# An antibody Fv against an Asgard Roadblock/LAMTOR2 protein

A loop phenylalanine, set beside a glutamate just past a helix, marked this site on the Roadblock/LAMTOR2 domain-containing protein from the Asgard group. In the starting Fv, three heavy-chain leucines gathered around its ring, while the light chain reached the target's C-terminal tail. Nothing was tested in the laboratory; all structures and binding effects were model predictions.

Target: MCFSYSSIKLDTEDVKLINRNIFQATLKKLQQFEGVKGVIVTNIEGLPISSTYETEQTEKIAAHITSLVGKCKNVVGSLKKDENDKMSFITITTGEGEILVAPEDEYILIVQKDHGVQIF

Starting Fv: VH: QVQLVQSGAEVKKPGSSVKVSCKASGYTFTDYGMSWVRQAPGQGLEYLGIILTFLGLPNYNEKFKGRVTITADKSTSTAYMELSSLRSEDTAVYYCARYNLLASTGSGGLDVWGQGTMVTVSS VL: DVVMTQSPLSLPVTLGQPASISCRSSQSLQNSKGIYYLYWFQQRPGQSPRRLIYKASNRDSGVPDRFSGSGSGTDFTLKISRVEAEDVGVYYCMQNFYNPVTFGQGTKLEIK

Backbone model:
Amino acid sequence: MCFSYSSIKLDTEDVKLINRNIFQATLKKLQQFEGVKGVIVTNIEGLPISSTYETEQTEKIAAHITSLVGKCKNVVGSLKKDENDKMSFITITTGEGEILVAPEDEYILIVQKDHGVQIF
Amino acid sequence: QVQLVQSGAEVKKPGSSVKVSCKASGYTFTDYGMSWVRQAPGQGLEYLGIILTFLGLPNYNEKFKGRVTITADKSTSTAYMELSSLRSEDTAVYYCARYNLLASTGSGGLDVWGQGTMVTVSS
Amino acid sequence: DVVMTQSPLSLPVTLGQPASISCRSSQSLQNSKGIYYLYWFQQRPGQSPRRLIYKASNRDSGVPDRFSGSGSGTDFTLKISRVEAEDVGVYYCMQNFYNPVTFGQGTKLEIK
């Protein structure tokens, strides 16, 4: 006989604290990679956790990218026939390079990079 | 003495899955990406995808998206590639290959290769 | 996907003679800083591929100086100045400028 315990349900604010020091080390390592011009990490609501840009620019980029992620998720949700199909990346190609957006479960990673570097 | 050592050969039936491991040694695992490339018998090289080991973020060749899963375990310096819903045309040698992400070296992708893992899919 | 086209696909060569392998990409592999994301690999019989040349013209450590890479834009060449018996194998070009990474078909070098 198998049974499961009813787990204590906590809201998302109580589940885990995001460690800012780990993300700061992450940004420093990503800046060592060839062609990386800048990095921003936000929580899933788009609040910046860590950034290689100045504060004003970080907040502006994070706000726009968070809105874009939300719209992209809605489009993918409207088109999917399989509930397991999830959006992996958003790539924005510009004349100066690329902006890669990786919406993970607990954070959004934003990387500005040169053309021709396939870091992920 | 950079080394990538892969798990042993596998014989699989159509419709099943295979998971190949690639253990890295002799370098800082999180400074490099890990790519996967396959080679069907007598054929050329075909790219499956890469994982940024530092964050555990994979990126796949769209041809294989939905069937391939690439992961990494930083604590053991080991990358994995899992291919599901196997077909006979998936019979190939599967290689892991290191991607040099560091700007200081400037060299780029696939600088060190594993020994290969033969996966045979037959009924 | 970027198509990488190698020529010739089979290359019989007399020992001590030069060999030349062409690789053409369907799109430019050059970034804004003039760097070409083109790579050459050698696969000896029964072995894993080994990188020879990175970023079009840079020889990896331990690769003999008889191997050289050149080219620009969409047209690239691997040259072997004097073929030795150990050079037998299949040679692949690869682009890493566009996702997904793609390889040429391979050029089989044989001693005739």

Numbering is sequential along each chain and follows no antibody scheme.

## The target's tail and CDR-H2

Heavy-chain Y99→F + light-chain N96→I was predicted to improve binding and became the current lead. Both original side chains had only grazed the tail. Heavy-chain F99 now lay against target V117 and I119, while light-chain I96 met V117 through both packing and a backbone hydrogen bond. Less polar side chains probably suited this hydrophobic stretch, though neither substitution was tested alone.

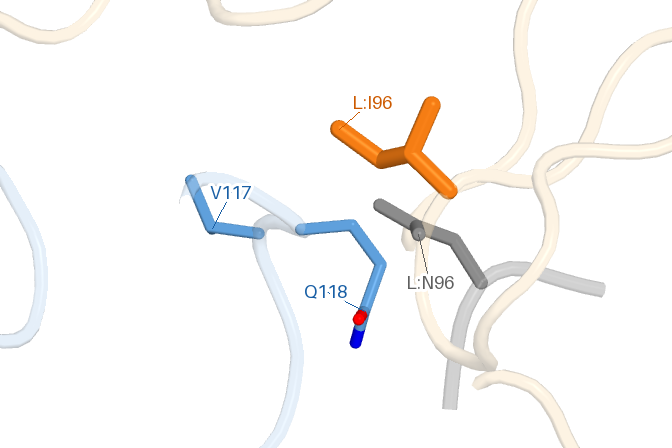
Light-chain N96→I beside target V117 and Q118, with the old side chain gray, the new one orange and target residues blue. The close-ups each come from a single predicted structure, whose polar contacts are dashed; the text goes by what most predictions agree on, which may be fewer bonds.

Heavy-chain L57→I was predicted to leave binding about the same and was not kept. In CDR-H2, leucine had touched target Y5, I8 and F120, whereas isoleucine reached only F120. Hydrogen bonds to target K29 and V117 also disappeared elsewhere, so the contacts did not explain the neutral result.

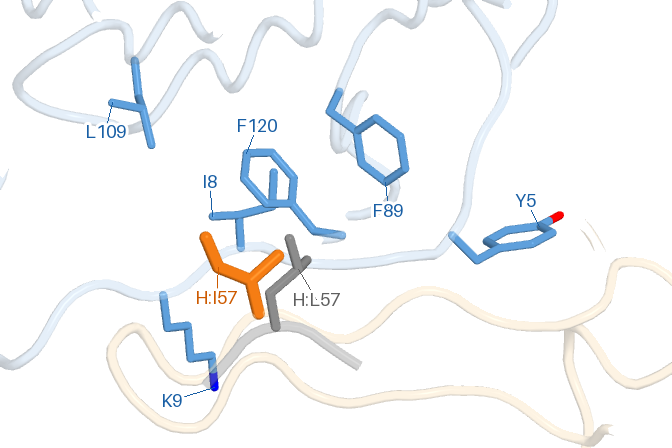
Heavy-chain L57→I with target Y5, I8, F89 and F120.

Heavy-chain L55→S + L57→R + L101→Y was expected to be a far weaker binder. The CDR-H2 leucines had covered target Y5, I8, L30 and F120, and the CDR-H3 leucine had met target F33 and I119. The variant could not be placed reliably. Polar groups may have suited these surfaces poorly, but no single substitution could be blamed.

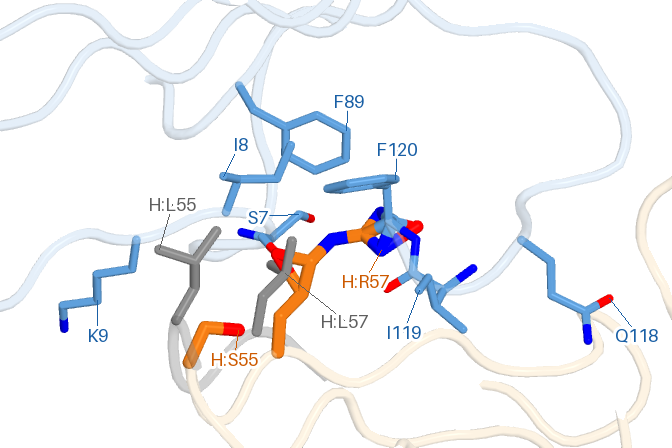
Heavy-chain L55→S + L57→R with target I8, K9, F89 and F120.

## Around target E34

For heavy-chain G108→V + light-chain V101→L, the predicted effect was positive, and both were carried forward. The CDR-H3 glycine had made no lasting contact, but valine rested against target E34. Light-chain L101 brushed target I119, which its predecessor had not steadily reached. The pose shifted, and light-chain F97 gained backbone pairing with target V117 and Q118 as light-chain I96 lost its bond to V117. Either the added packing or the repositioning could have helped.

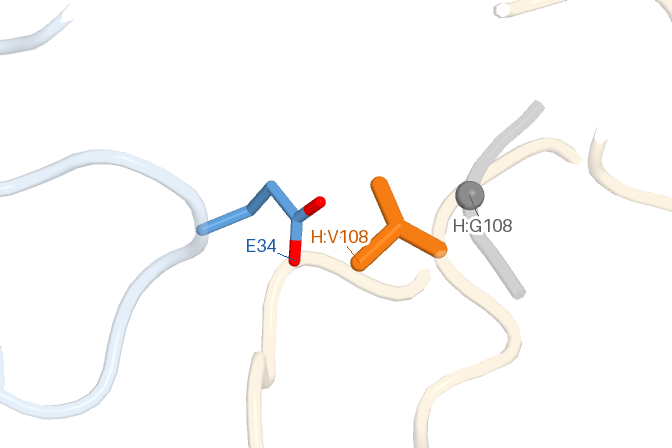
Heavy-chain G108→V beside target E34.

Light-chain Y37→L was predicted to impair binding severely. This CDR-L1 tyrosine had hydrogen-bonded to target E34 and lain against E34 and V117. Leucine offered neither ring nor hydroxyl, and no dependable pose emerged.

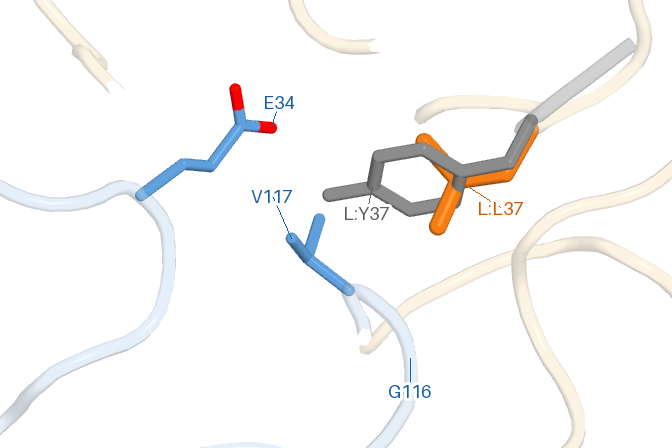
Light-chain Y37→L with target E34, G116 and V117.

Light-chain Y37→F was predicted to bind worse than the current lead. The ring still met target E34 and V117, but the hydrogen bond was gone, as was the salt bridge from light-chain K33 to target D114. The milder loss than with leucine suggested that ring and hydroxyl each contributed.

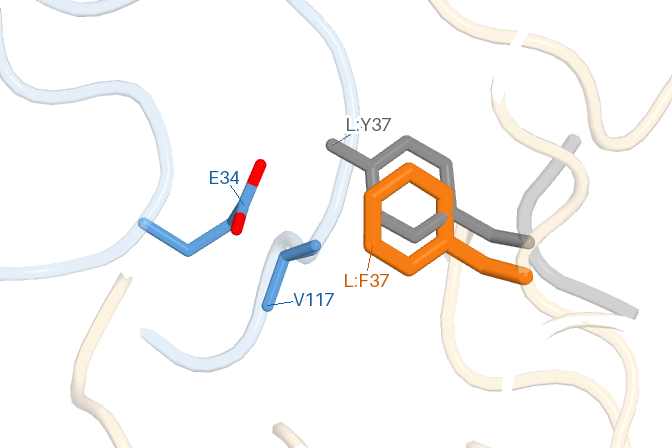
Light-chain Y37→F with target E34 and V117.

Light-chain I35→T + Y37→W was computed to be strongly unfavorable. Threonine lost isoleucine's faint contact with target E34. Tryptophan preserved the packing on target E34 and V117 without the hydrogen bond, hinting that an aromatic ring was insufficient, although the paired substitution clouded that reading.

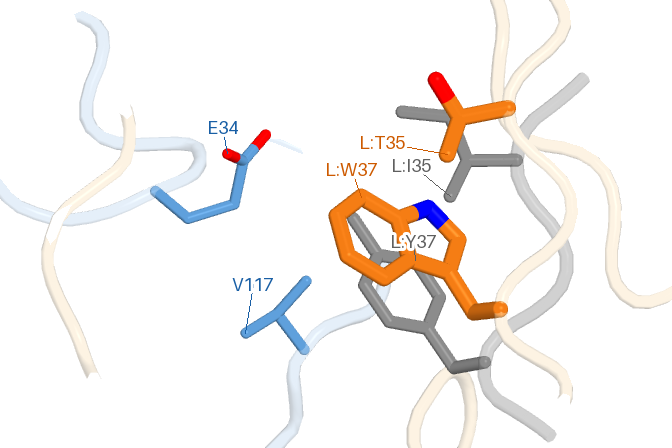
Light-chain I35→T + Y37→W with target E34 and V117.

## The helix and target F33

Heavy-chain F54→R + light-chain Y98→M was predicted to bind far worse. Heavy-chain F54 had spanned target T26, K29, L30 and F33, while light-chain Y98 had only skimmed target Q118. A positive charge near target K29 and its hydrophobic neighbors was a plausible cause, but the variant's placement was too uncertain to tell.

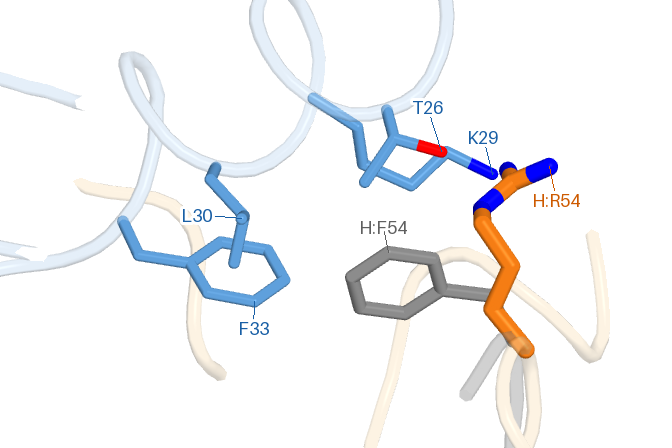
Heavy-chain F54→R, laid onto the earlier design's pose, with target T26, K29, L30 and F33.

Heavy-chain A103→K was computed to be roughly neutral, so the current lead stood. Lysine kept alanine's backbone bond from CDR-H3 to target Q32, added a hydrogen bond to the backbone of target Q31, and lay along target Q32, F33 and E34. The cost of ordering a long, flexible side chain may have offset these gains.

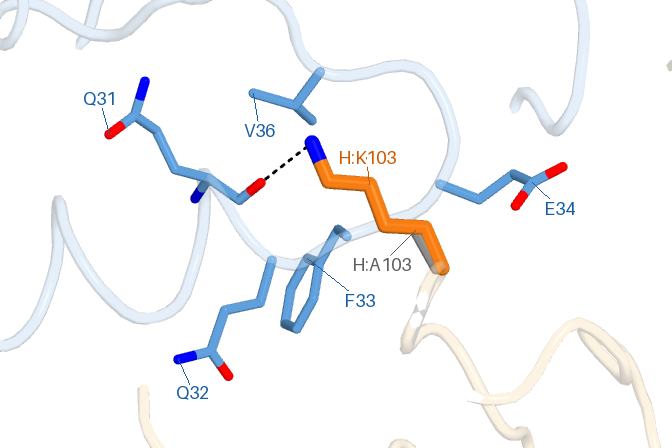
Heavy-chain A103→K with target Q31, Q32, F33 and E34.

Heavy-chain G33→L was expected to be a stronger binder and became the current lead. Glycine at this CDR-H1 position had no stable target contact, whereas leucine reached target F33 and F120, probably filling hydrophobic space by the two rings. The pose shifted too, bringing heavy-chain L52 onto target F33 and heavy-chain L57 onto target F89 and F120.

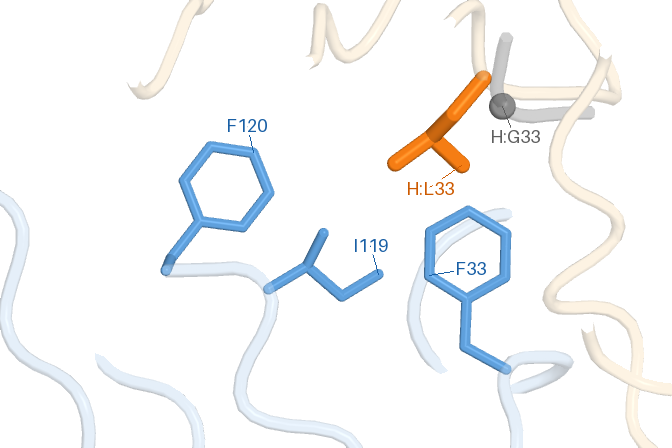
Heavy-chain G33→L with target F33, I119 and F120.

## CDR-H1 and the light-chain loops

For heavy-chain T30→H + light-chain Y37→W, the predicted effect was strongly negative. Histidine gave up threonine's hydrogen bonds to target K29 and scarcely reached it. Tryptophan again packed without bonding to target E34, which also lost its salt bridge to light-chain K55. Lost polar contacts at either site could have been responsible.

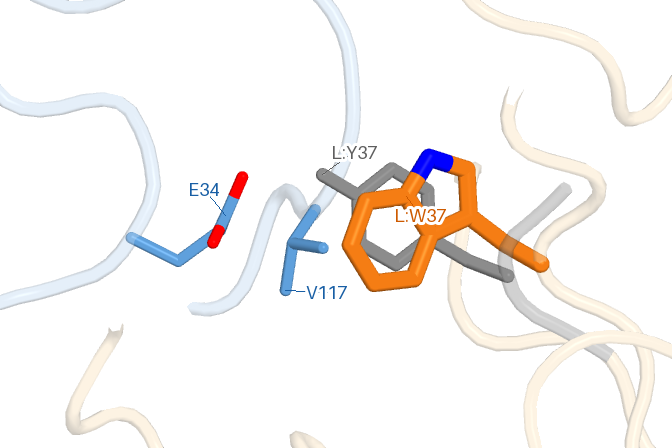
Light-chain Y37→W with target E34 and V117.

Heavy-chain A103→S + light-chain K33→N + light-chain F97→Q was predicted to impair binding. Serine added a hydrogen bond to the backbone of target Q32. However, asparagine reduced the salt bridge with target D114 to a hydrogen bond, and glutamine lost phenylalanine's packing on target H115 and backbone bond with V117. The losses along the tail probably dominated.

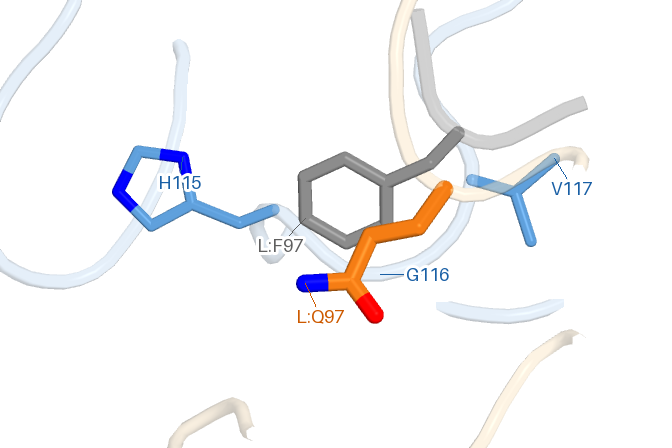
Light-chain F97→Q with target H115, G116 and V117.

Heavy-chain L33→N + light-chain I96→L was expected to be a weaker binder. Asparagine exchanged leucine's contacts with target F33 and F120 for a hydrogen bond to the backbone of target I119, and heavy-chain L57 left target F89 and F120. Light-chain L96 gained a backbone bond with target V117, which isoleucine had only brushed. The new bonds apparently could not replace the hydrophobic packing.

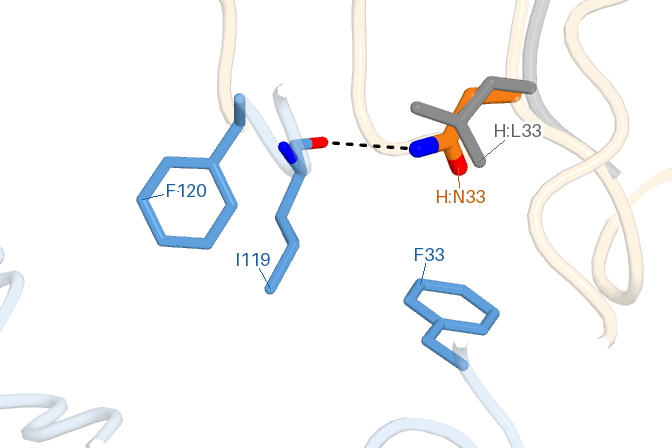
Heavy-chain L33→N with target F33, I119 and F120.

Light-chain F97→L + Y98→F was computed to be unfavorable. Like glutamine before it, leucine at this CDR-L3 position kept contact with target G116 but lost H115 and the backbone bond with V117. Light-chain residue 98 stayed at the fringe of target Q118, making the loss of the light-chain F97 ring the likelier cause.

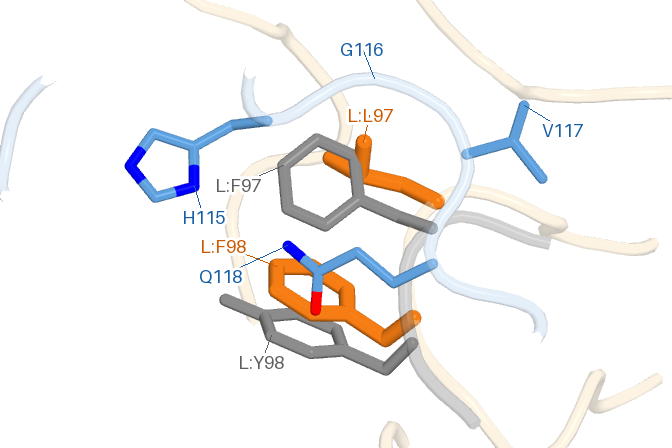
Light-chain F97→L + Y98→F with target H115, G116, V117 and Q118.

## Along the helix and the loop backbones

Heavy-chain F54→V + L101→A + A103→S was predicted to bind better, and all three entered the current lead. Valine retained contact with target T26 but not K29. Alanine kept leucine's contact with target F33 and backbone bond with E34, while serine again added a bond to the backbone of target Q32. Heavy-chain L52 gained target L30, and heavy-chain L55 gained target F23 and L109. Smaller side chains may have let CDR-H2 settle closer, though their separate contributions were unresolved.

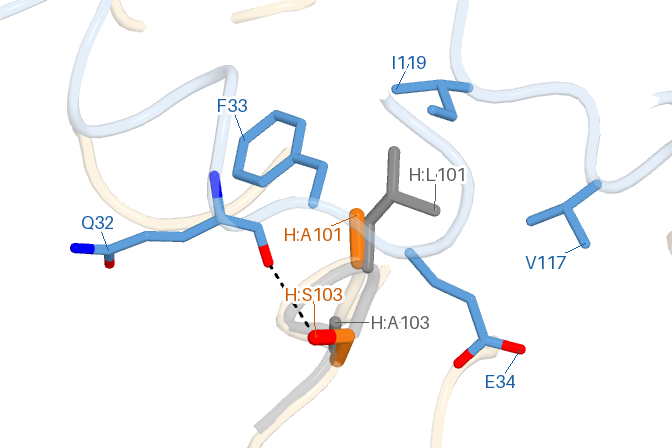
Heavy-chain L101→A + A103→S with target Q32, F33 and E34.

For heavy-chain T30→E + light-chain I96→L, the predicted effect was about neutral, and neither was kept. Despite its complementary charge, glutamate hardly reached target K29 and lost threonine's hydrogen bond. The backbone bond from light-chain residue 96 moved from target Q118 to V117, while light-chain F97 picked up one to Q118, possibly compensating.

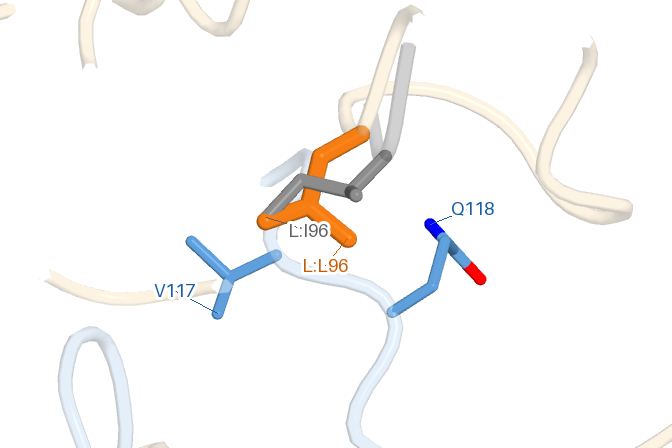
Light-chain I96→L with target V117 and Q118.

## The whole interface

The best design overall: VH: QVQLVQSGAEVKKPGSSVKVSCKASGYTFTDYLMSWVRQAPGQGLEYLGIILTVLGLPNYNEKFKGRVTITADKSTSTAYMELSSLRSEDTAVYYCARFNALSSTGSVGLDVWGQGTMVTVSS VL: DVVMTQSPLSLPVTLGQPASISCRSSQSLQNSKGIYYLYWFQQRPGQSPRRLIYKASNRDSGVPDRFSGSGSGTDFTLKISRVEAEDVGVYYCMQIFYNPLTFGQGTKLEIK

It carried heavy-chain G33→L + F54→V + Y99→F + L101→A + A103→S + G108→V and light-chain N96→I + V101→L. It was predicted to bind far better than the start, with a confidently modelled interface.

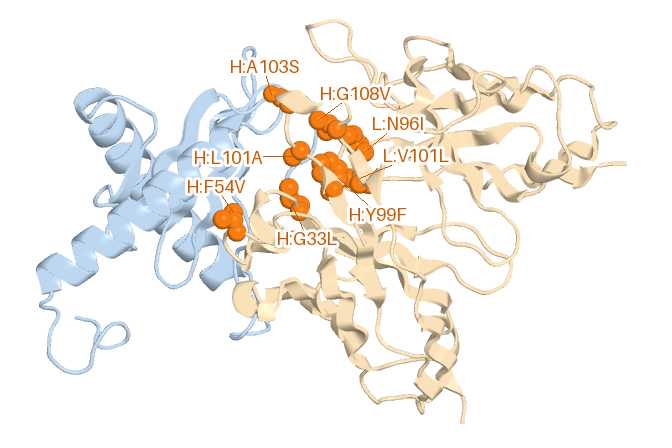
The final complex, with the target pale blue, the binder pale orange and side chains that differ from the start as orange spheres.

The predictions favored hydrophobic cover for target F33 and its surroundings, supplied by heavy-chain L33, L52, L55, L57 and L102. At target E34 they favored light-chain Y37, with both ring and hydroxyl, alongside light-chain K55 and heavy-chain V108. Along the tail, they favored an aromatic light-chain F97 and the nonpolar pair of heavy-chain F99 and light-chain I96. Bulk was not needed everywhere, since the small heavy-chain V54, A101 and S103 did well together.

They argued against replacing light-chain Y37 and, from combined substitutions only, against replacing light-chain F97 or putting polar or charged side chains at heavy-chain positions 33, 54, 55 and 57. Extra hydrogen bonds alone were no assurance of better predicted binding, especially when they came at the cost of hydrophobic packing.